# Side-chain replacements in a nanobody against pig triokinase/FMN cyclase

The target is triokinase/FMN cyclase (TKFC) from Sus scrofa; the sequence shown may cover just one domain. Its site combines a largely hydrophobic helical surface with neighbouring loops rich in glycine and charged residues.

Target sequence: KQMVRVLERVCTTLLGLEDQLNALDRAAGDGDCGTTHSRAARAIQGWLKESPPPASPAQLLSKLSLLLLEKMGGSSGALYGLFLTAAAQPLKAKTDLAAWSAAMDAGLEAMQKYGKAAPGDRTMLDSLWAAGQELQAWKSPGANLLPVLTKALLENAEAAAEATKNMEAGAGRASYISSARLDQPDPGAVAAAAILRAILE

Starting nanobody: QLQLVESGGGLVQPGGSLRLSCEASGFTFTNYAMGWYRQAPGKQRELVAFIMSQGYTMYADSVKGRFTISRDNAKNTVYLQMNSLRPEDTAIYYCAAIGWPHDSTKDYWGKGTPVTVSS

Predicted complex (target, then binder):
Amino acid sequence: KQMVRVLERVCTTLLGLEDQLNALDRAAGDGDCGTTHSRAARAIQGWLKESPPPASPAQLLSKLSLLLLEKMGGSSGALYGLFLTAAAQPLKAKTDLAAWSAAMDAGLEAMQKYGKAAPGDRTMLDSLWAAGQELQAWKSPGANLLPVLTKALLENAEAAAEATKNMEAGAGRASYISSARLDQPDPGAVAAAAILRAILE
Amino acid sequence: QLQLVESGGGLVQPGGSLRLSCEASGFTFTNYAMGWYRQAPGKQRELVAFIMSQGYTMYADSVKGRFTISRDNAKNTVYLQMNSLRPEDTAIYYCAAIGWPHDSTKDYWGKGTPVTVSS
């Protein structure tokens, strides 16, 4: 089905980004962001070989959340898991655009409240938050405007990912991290933007 | 350095209850998300329950409604209350710590505590 094609496209995208994400991760991390996302992609591919994905979006996001918590690991796996579990809730009753906007809002709220992440902290949240702001602003567009919304959403997410290269770690107690090490975009933000593009195009 | 020690496993009859504990040391406990995983003989390790540092919980479908994960940050301990136990819950149960909120190097694992559900 179309959902299988979307998930495969996400997996192919992440596998193709492994080296780039690892290189970006070395600036402020331990150099494994690409490896961690490839592990997630391979887990999703393995799952798709064994079973068809649920038809319900709420069940799909819940199942993906558990799969990433189980197989991806790390703080990235936990953040994706948290986001997906929270985002599934608004999709239980309806799956129209307003429900997807509510799902995005729920996931972002959970990441901020329970994941200790905020816009400007140089994380995957920066890309997702930018996408969510665009989606929230475009509630109930006509069908002929959906391609315009999609383009704007992706451009906002990608610009937010690029802008993380300018974010300083000096706003809080992590200010001892050198600013010079942060002149590259955050790999988690880059990965999140790439995932959104794979889903929507 | 970082250590996770599980306890509370054992033999129990179907329908019974057990409470697993995992005591953590060697790190700032409130900076970590915690999980319980299990591995039955001949099977891959699977997620049971997960709890964020500030209390948000997530459960595998097979245990929803029967198991409750909780944490006591003052005691550096995470718990798994297991009710209405079934033979399919037989496994070695592992505690895991995920560094938070930034990407950390590795998940840390305890050595496990066995749980057998049998008549």

Numbering is sequential along each chain and follows no antibody scheme. All structures and changes in binding are computed, not measured.

Initially, the binder's CDR2 covers target L69, A78, L82, T85 and Y114, its framework meets target L69 to K71, and CDR3 lies around target G74, S75 and G115. Each variant modifies the running best, beginning with this nanobody.

## M52L and Q54D

In CDR2, M52 rests against target L82 and Y114, and Q54 against target K116. Introducing M52L and Q54D is predicted to leave binding about the same, so neither is kept.

The pose shifts: L52 retains target Y114 alone, and D54 only grazes it. New contacts from binder Y32 and A33 may offset the losses.

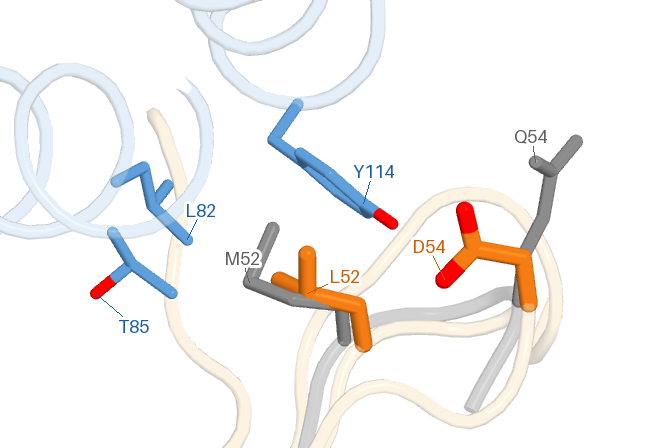
M52L and Q54D near target L82, T85 and Y114, with old side chains gray (overlaid on the new pose), new ones orange and target residues blue. The close-ups each come from a single predicted structure, whose polar contacts are dashed; some don't hold up in repeat predictions, and the text doesn't count them.

## Q54M and Y56W

Binder Q54 touches target K116, while Y56, also in CDR2, covers target L82, T85 and Y114. With Q54M and Y56W in place, the binder underperforms the running best in the prediction, and both are dropped.

W56 keeps the tyrosine's partners and M54 reaches target Y114 and K116, but binder M52 loses target L82 and Y114. The larger ring may crowd its neighbour, although neither replacement is tested alone.

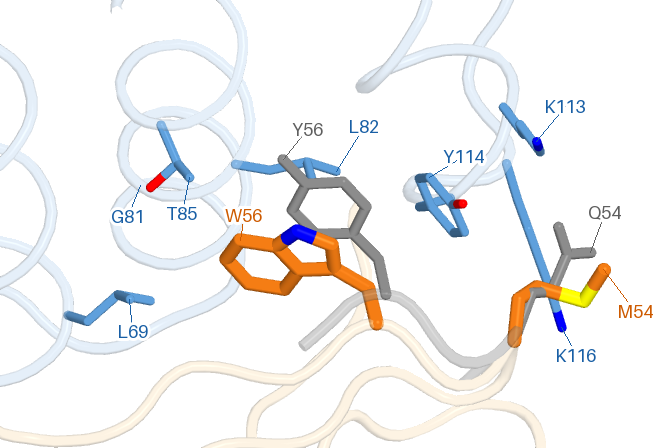
Y56W and Q54M among target L82, T85, Y114 and K116.

## Q54E and D103S

Binder Q54 lies against target K116, and D103 in CDR3 hydrogen-bonds to target S75 and S76. The computed verdict on Q54E with D103S is slightly beneficial, making this the running best.

E54 still touches target K116, whereas S103 has no stable partner. An acid near lysine may help, as may removing a carboxylate that is costly to strip of water; the two effects cannot be separated.

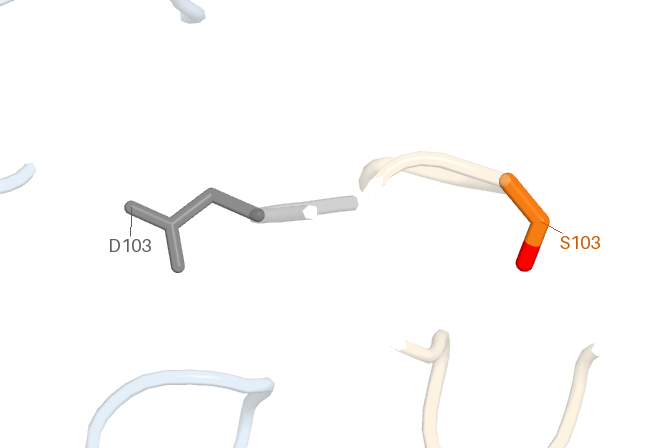
D103S, with the old binder overlaid on the new pose and no target residue near enough to draw.

## Y59L and T105H

Y59 in CDR2 only brushes target L66, as T105 in CDR3 does target D30. The binder is changed by Y59L and T105H, and no net effect on predicted binding follows. Neither is kept.

L59 remains peripheral, while H105 contacts and hydrogen-bonds to target D30 and D32. Such bonds may merely replace those made with water.

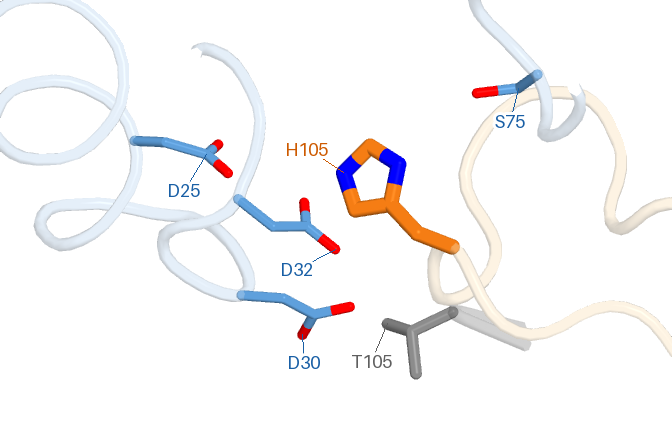
T105H beside target D25, D30, D32 and S75.

## T30E and W100M

In the running best, T30 in CDR1 grazes target K116, and W100 in CDR3 lies against target S75, A78, L79 and G115. Introducing T30E and W100M is predicted to raise binding greatly, and both are carried forward.

E30 still only grazes target K116, and M100 keeps target A78, L79 and G115. These contacts do not explain so large a gain. Methionine may fit more easily than the bulky indole, or glutamate may attract the lysine from a distance.

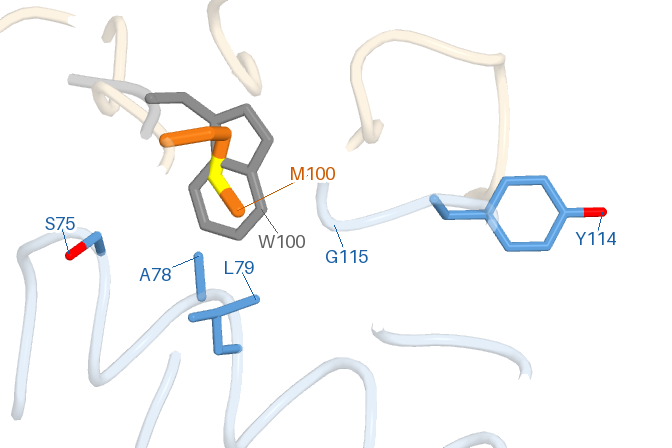
W100M among target S75, A78, L79, Y114 and G115.

## N31D

N31 in CDR1 makes marginal contact with target K116. With N31D in place, the binder is predicted to match the running best, so N31 stays.

D31 finds no steady partner. An acid that is merely near a lysine apparently need not help.

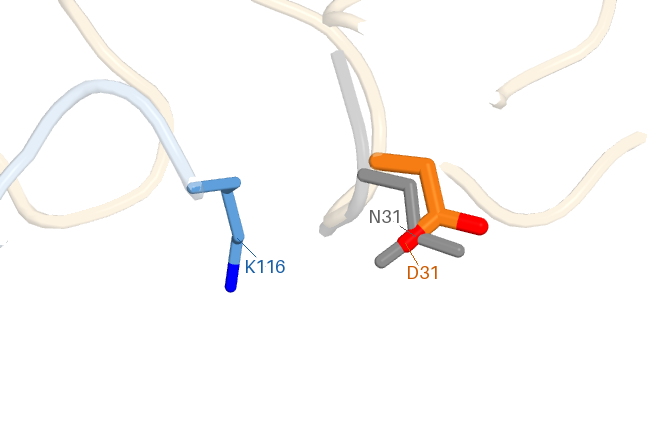
N31D near target K116.

## H102T

H102 in CDR3 sits against target A171. The computed verdict on H102T is inconsequential, and histidine is retained.

T102 touches target A171 and K116, while binder D61 loses its salt bridge to target K63. The imidazole ring seems dispensable here.

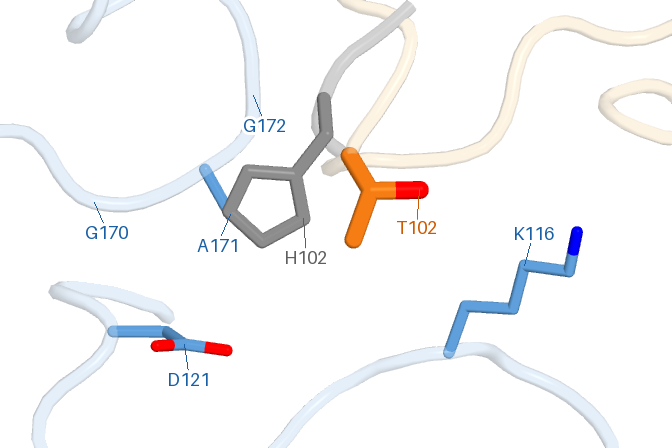
H102T with target K116, D121, G170, A171 and G172.

## M100D

Binder M100 covers target A78, L79 and G115. The binder is changed by M100D, and what follows for predicted binding is impairment. The running best is unchanged.

D100 holds no stable contact. A short, charged side chain probably cannot replace methionine against this nonpolar patch.

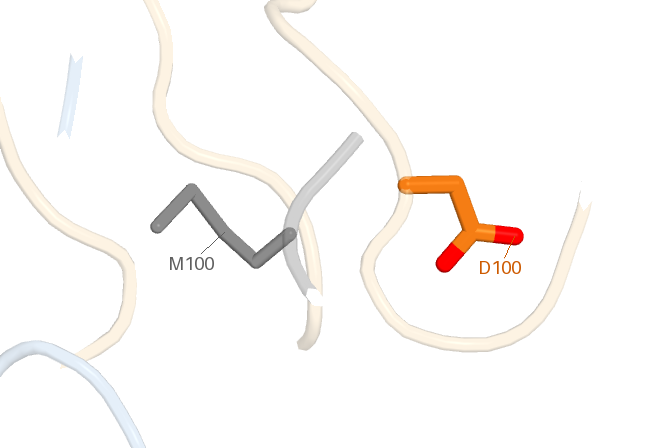
M100D, with the old binder superimposed on the new pose and no target residue within drawing range.

## M100Y

The same methionine, against target A78, L79 and G115, now becomes tyrosine. Introducing M100Y is expected to raise binding slightly, and this variant becomes the running best.

Y100 lies against target S75, G115 and K116 and hydrogen-bonds to the backbone of target Y114. It plausibly suits this boundary between helix and loop by combining a broad packing surface with a polar tip.

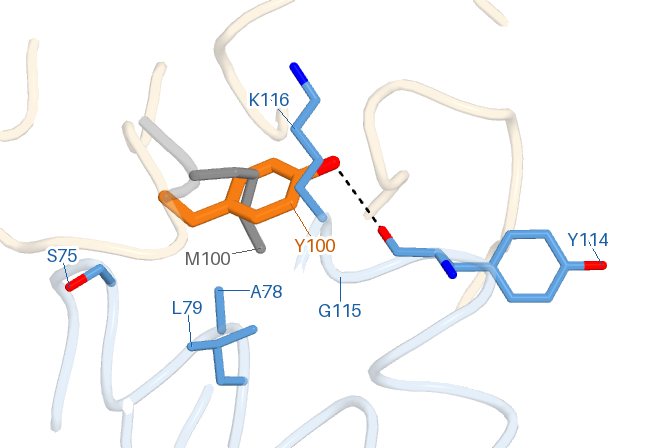
M100Y among target S75, A78, L79 and Y114 to K116.

## Y100D and S103R

Binder Y100 engages target S75 and Y114 to K116, while the backbone of S103 now hydrogen-bonds to target S75. With Y100D and S103R in place, the modelled binder falls far below the running best, and both are discarded.

D100 scarcely reaches the target. R103 contacts target A28, A169, R173 and A174 but approaches the positive target R122. Lost ring packing and charge repulsion may both contribute.

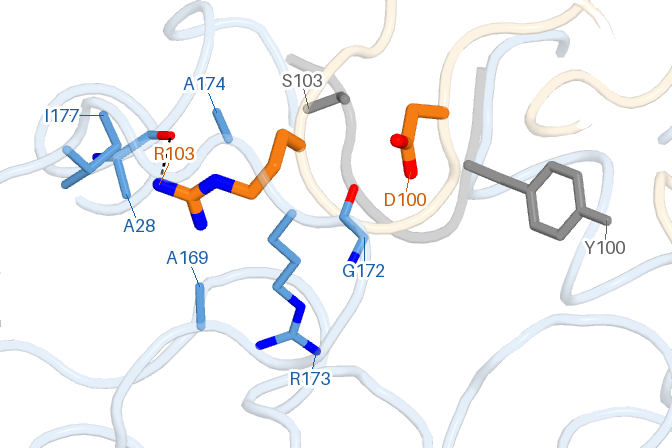
S103R and Y100D near target A28, A169, G172, R173 and A174, with the old binder overlaid on the new pose.

## F50E, M58T and Y100N

In CDR2, F50 covers target L69 and A78, and M58 covers target L69, L82 and T85; binder Y100 adjoins target G115 and K116. The computed verdict on F50E, M58T and Y100N together is strongly detrimental, and none is kept.

The pose is too uncertain for new contacts to be read. Making three packing residues smaller and more polar probably removes much of the hydrophobic interface.

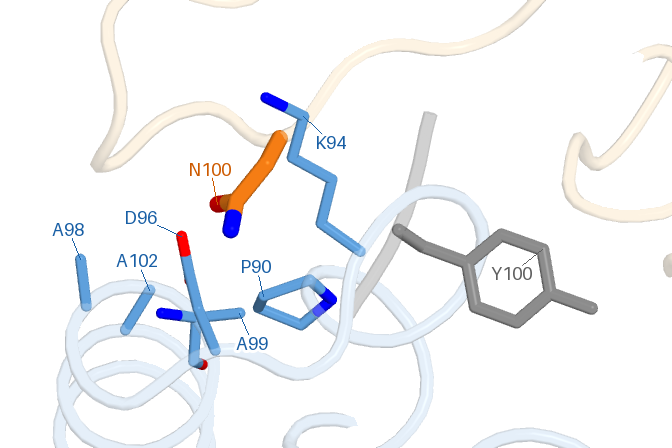
Y100N, with the old binder overlaid on the new pose and target P90, K94, D96, A98, A99 and A102 drawn.

## Y100D and P101Q

Binder Y100 meets target S75 and Y114 to K116, and its CDR3 neighbour P101 touches target K116. The binder is changed by Y100D and P101Q, and impairment of predicted binding follows. Neither is carried forward.

D100 forms a salt bridge with target K116, and Q101 hydrogen-bonds to the target backbone at G115, K116, G172 and R173. These polar gains apparently fail to repay the loss of the ring, and perhaps of proline's rigidity.

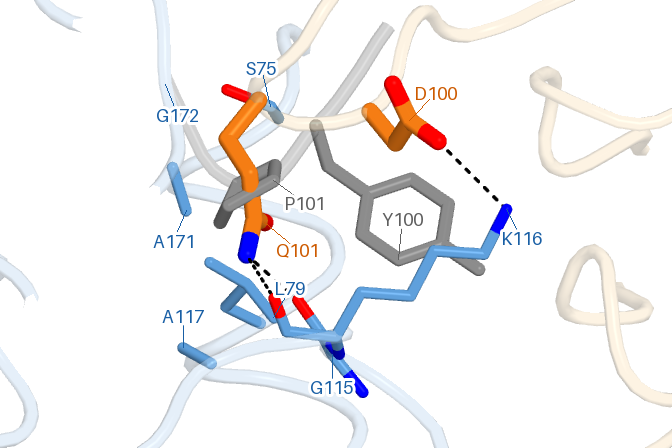
P101Q and Y100D near target S75, G115, K116, A171 and G172.

## F50Y, M58I and I98T

Binder F50 and M58 share target L69 and its hydrophobic surroundings, while I98 in CDR3 rests on target G74. Introducing F50Y, M58I and I98T is predicted to leave binding intact, and the running best stands.

Y50 and T98 keep their predecessors' partners, and I58 retains target L69 and T85 but loses L82. Preserving an aromatic and an aliphatic side chain over the helices probably explains the tolerance.

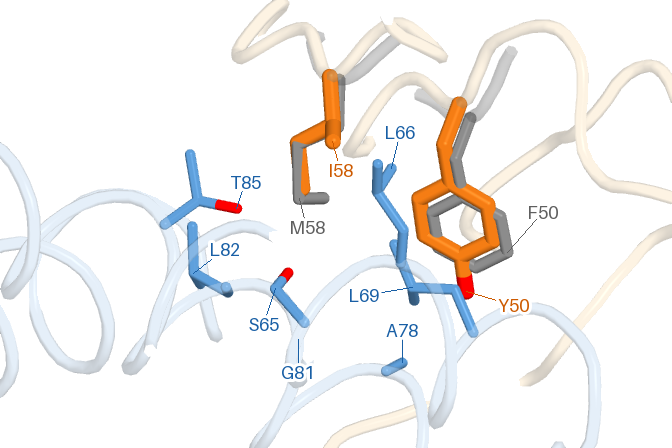
M58I and F50Y facing target L66, L69, A78, L82 and T85.

## Y59G, I98Q and Y100H

Binder Y59 brushes target L66, I98 touches target G74, and Y100 engages target S75 and Y114 to K116. With Y59G, I98Q and Y100H in place, the binder underperforms the running best by a wide predicted margin, so all are dropped.

G59 and Q98 make only glancing contact, and H100 offers just a backbone hydrogen bond to target S75. Weaker CDR3 packing is a likely cause, and glycine may also loosen CDR2.

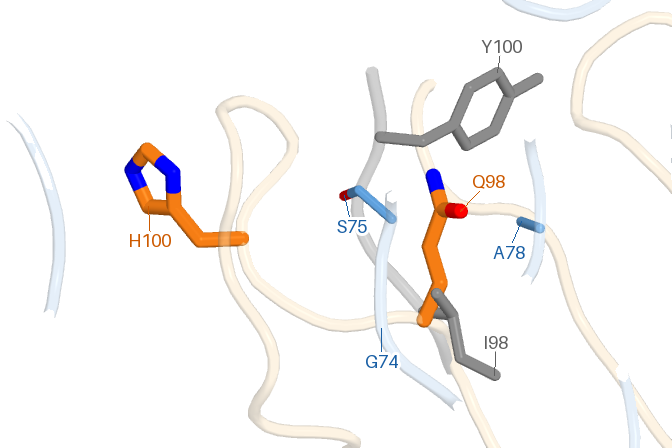
Y100H and I98Q beside target G74, S75 and A78, with the old binder overlaid on the new pose.

## The final design and what the target favors

The overall best carries T30E, Q54E, W100Y and D103S. Its predicted binding is far better than that of the start, and its interface is modelled with confidence.

Final sequence: QLQLVESGGGLVQPGGSLRLSCEASGFTFENYAMGWYRQAPGKQRELVAFIMSEGYTMYADSVKGRFTISRDNAKNTVYLQMNSLRPEDTAIYYCAAIGYPHSSTKDYWGKGTPVTVSS

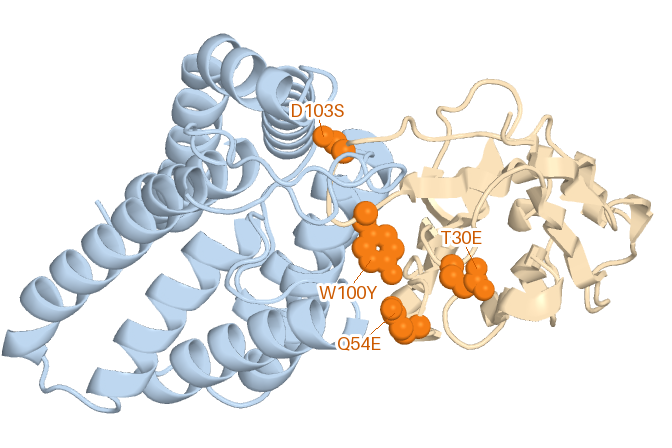
The final complex, with the target pale blue, the binder pale orange and side chains that differ from the start as orange spheres.

The predictions favor a hydrophobic CDR2 face, with binder F50, M52, Y56 and M58 over target L69, A78, L82, T85 and Y114. Similar side chains are tolerated at 50, 52 and 58. Around this face, binder Y37, Q44 and D107 supply hydrogen bonds and D61 a salt bridge, although no variant tests them.

At binder position 100, the predictions favor tyrosine, with methionine close behind. Glutamates at 30 and 54, near target K116, and serine at 103 accompany gains, but their individual contributions are unresolved.

The predictions argue against aspartate at 100. Less certainly, because these replacements come in combinations, they also disfavor asparagine or histidine there, small polar residues at 50 and 58, tryptophan at 56, and arginine at 103 near target R122. Overall, they favor well-fitted packing over extra polar contacts.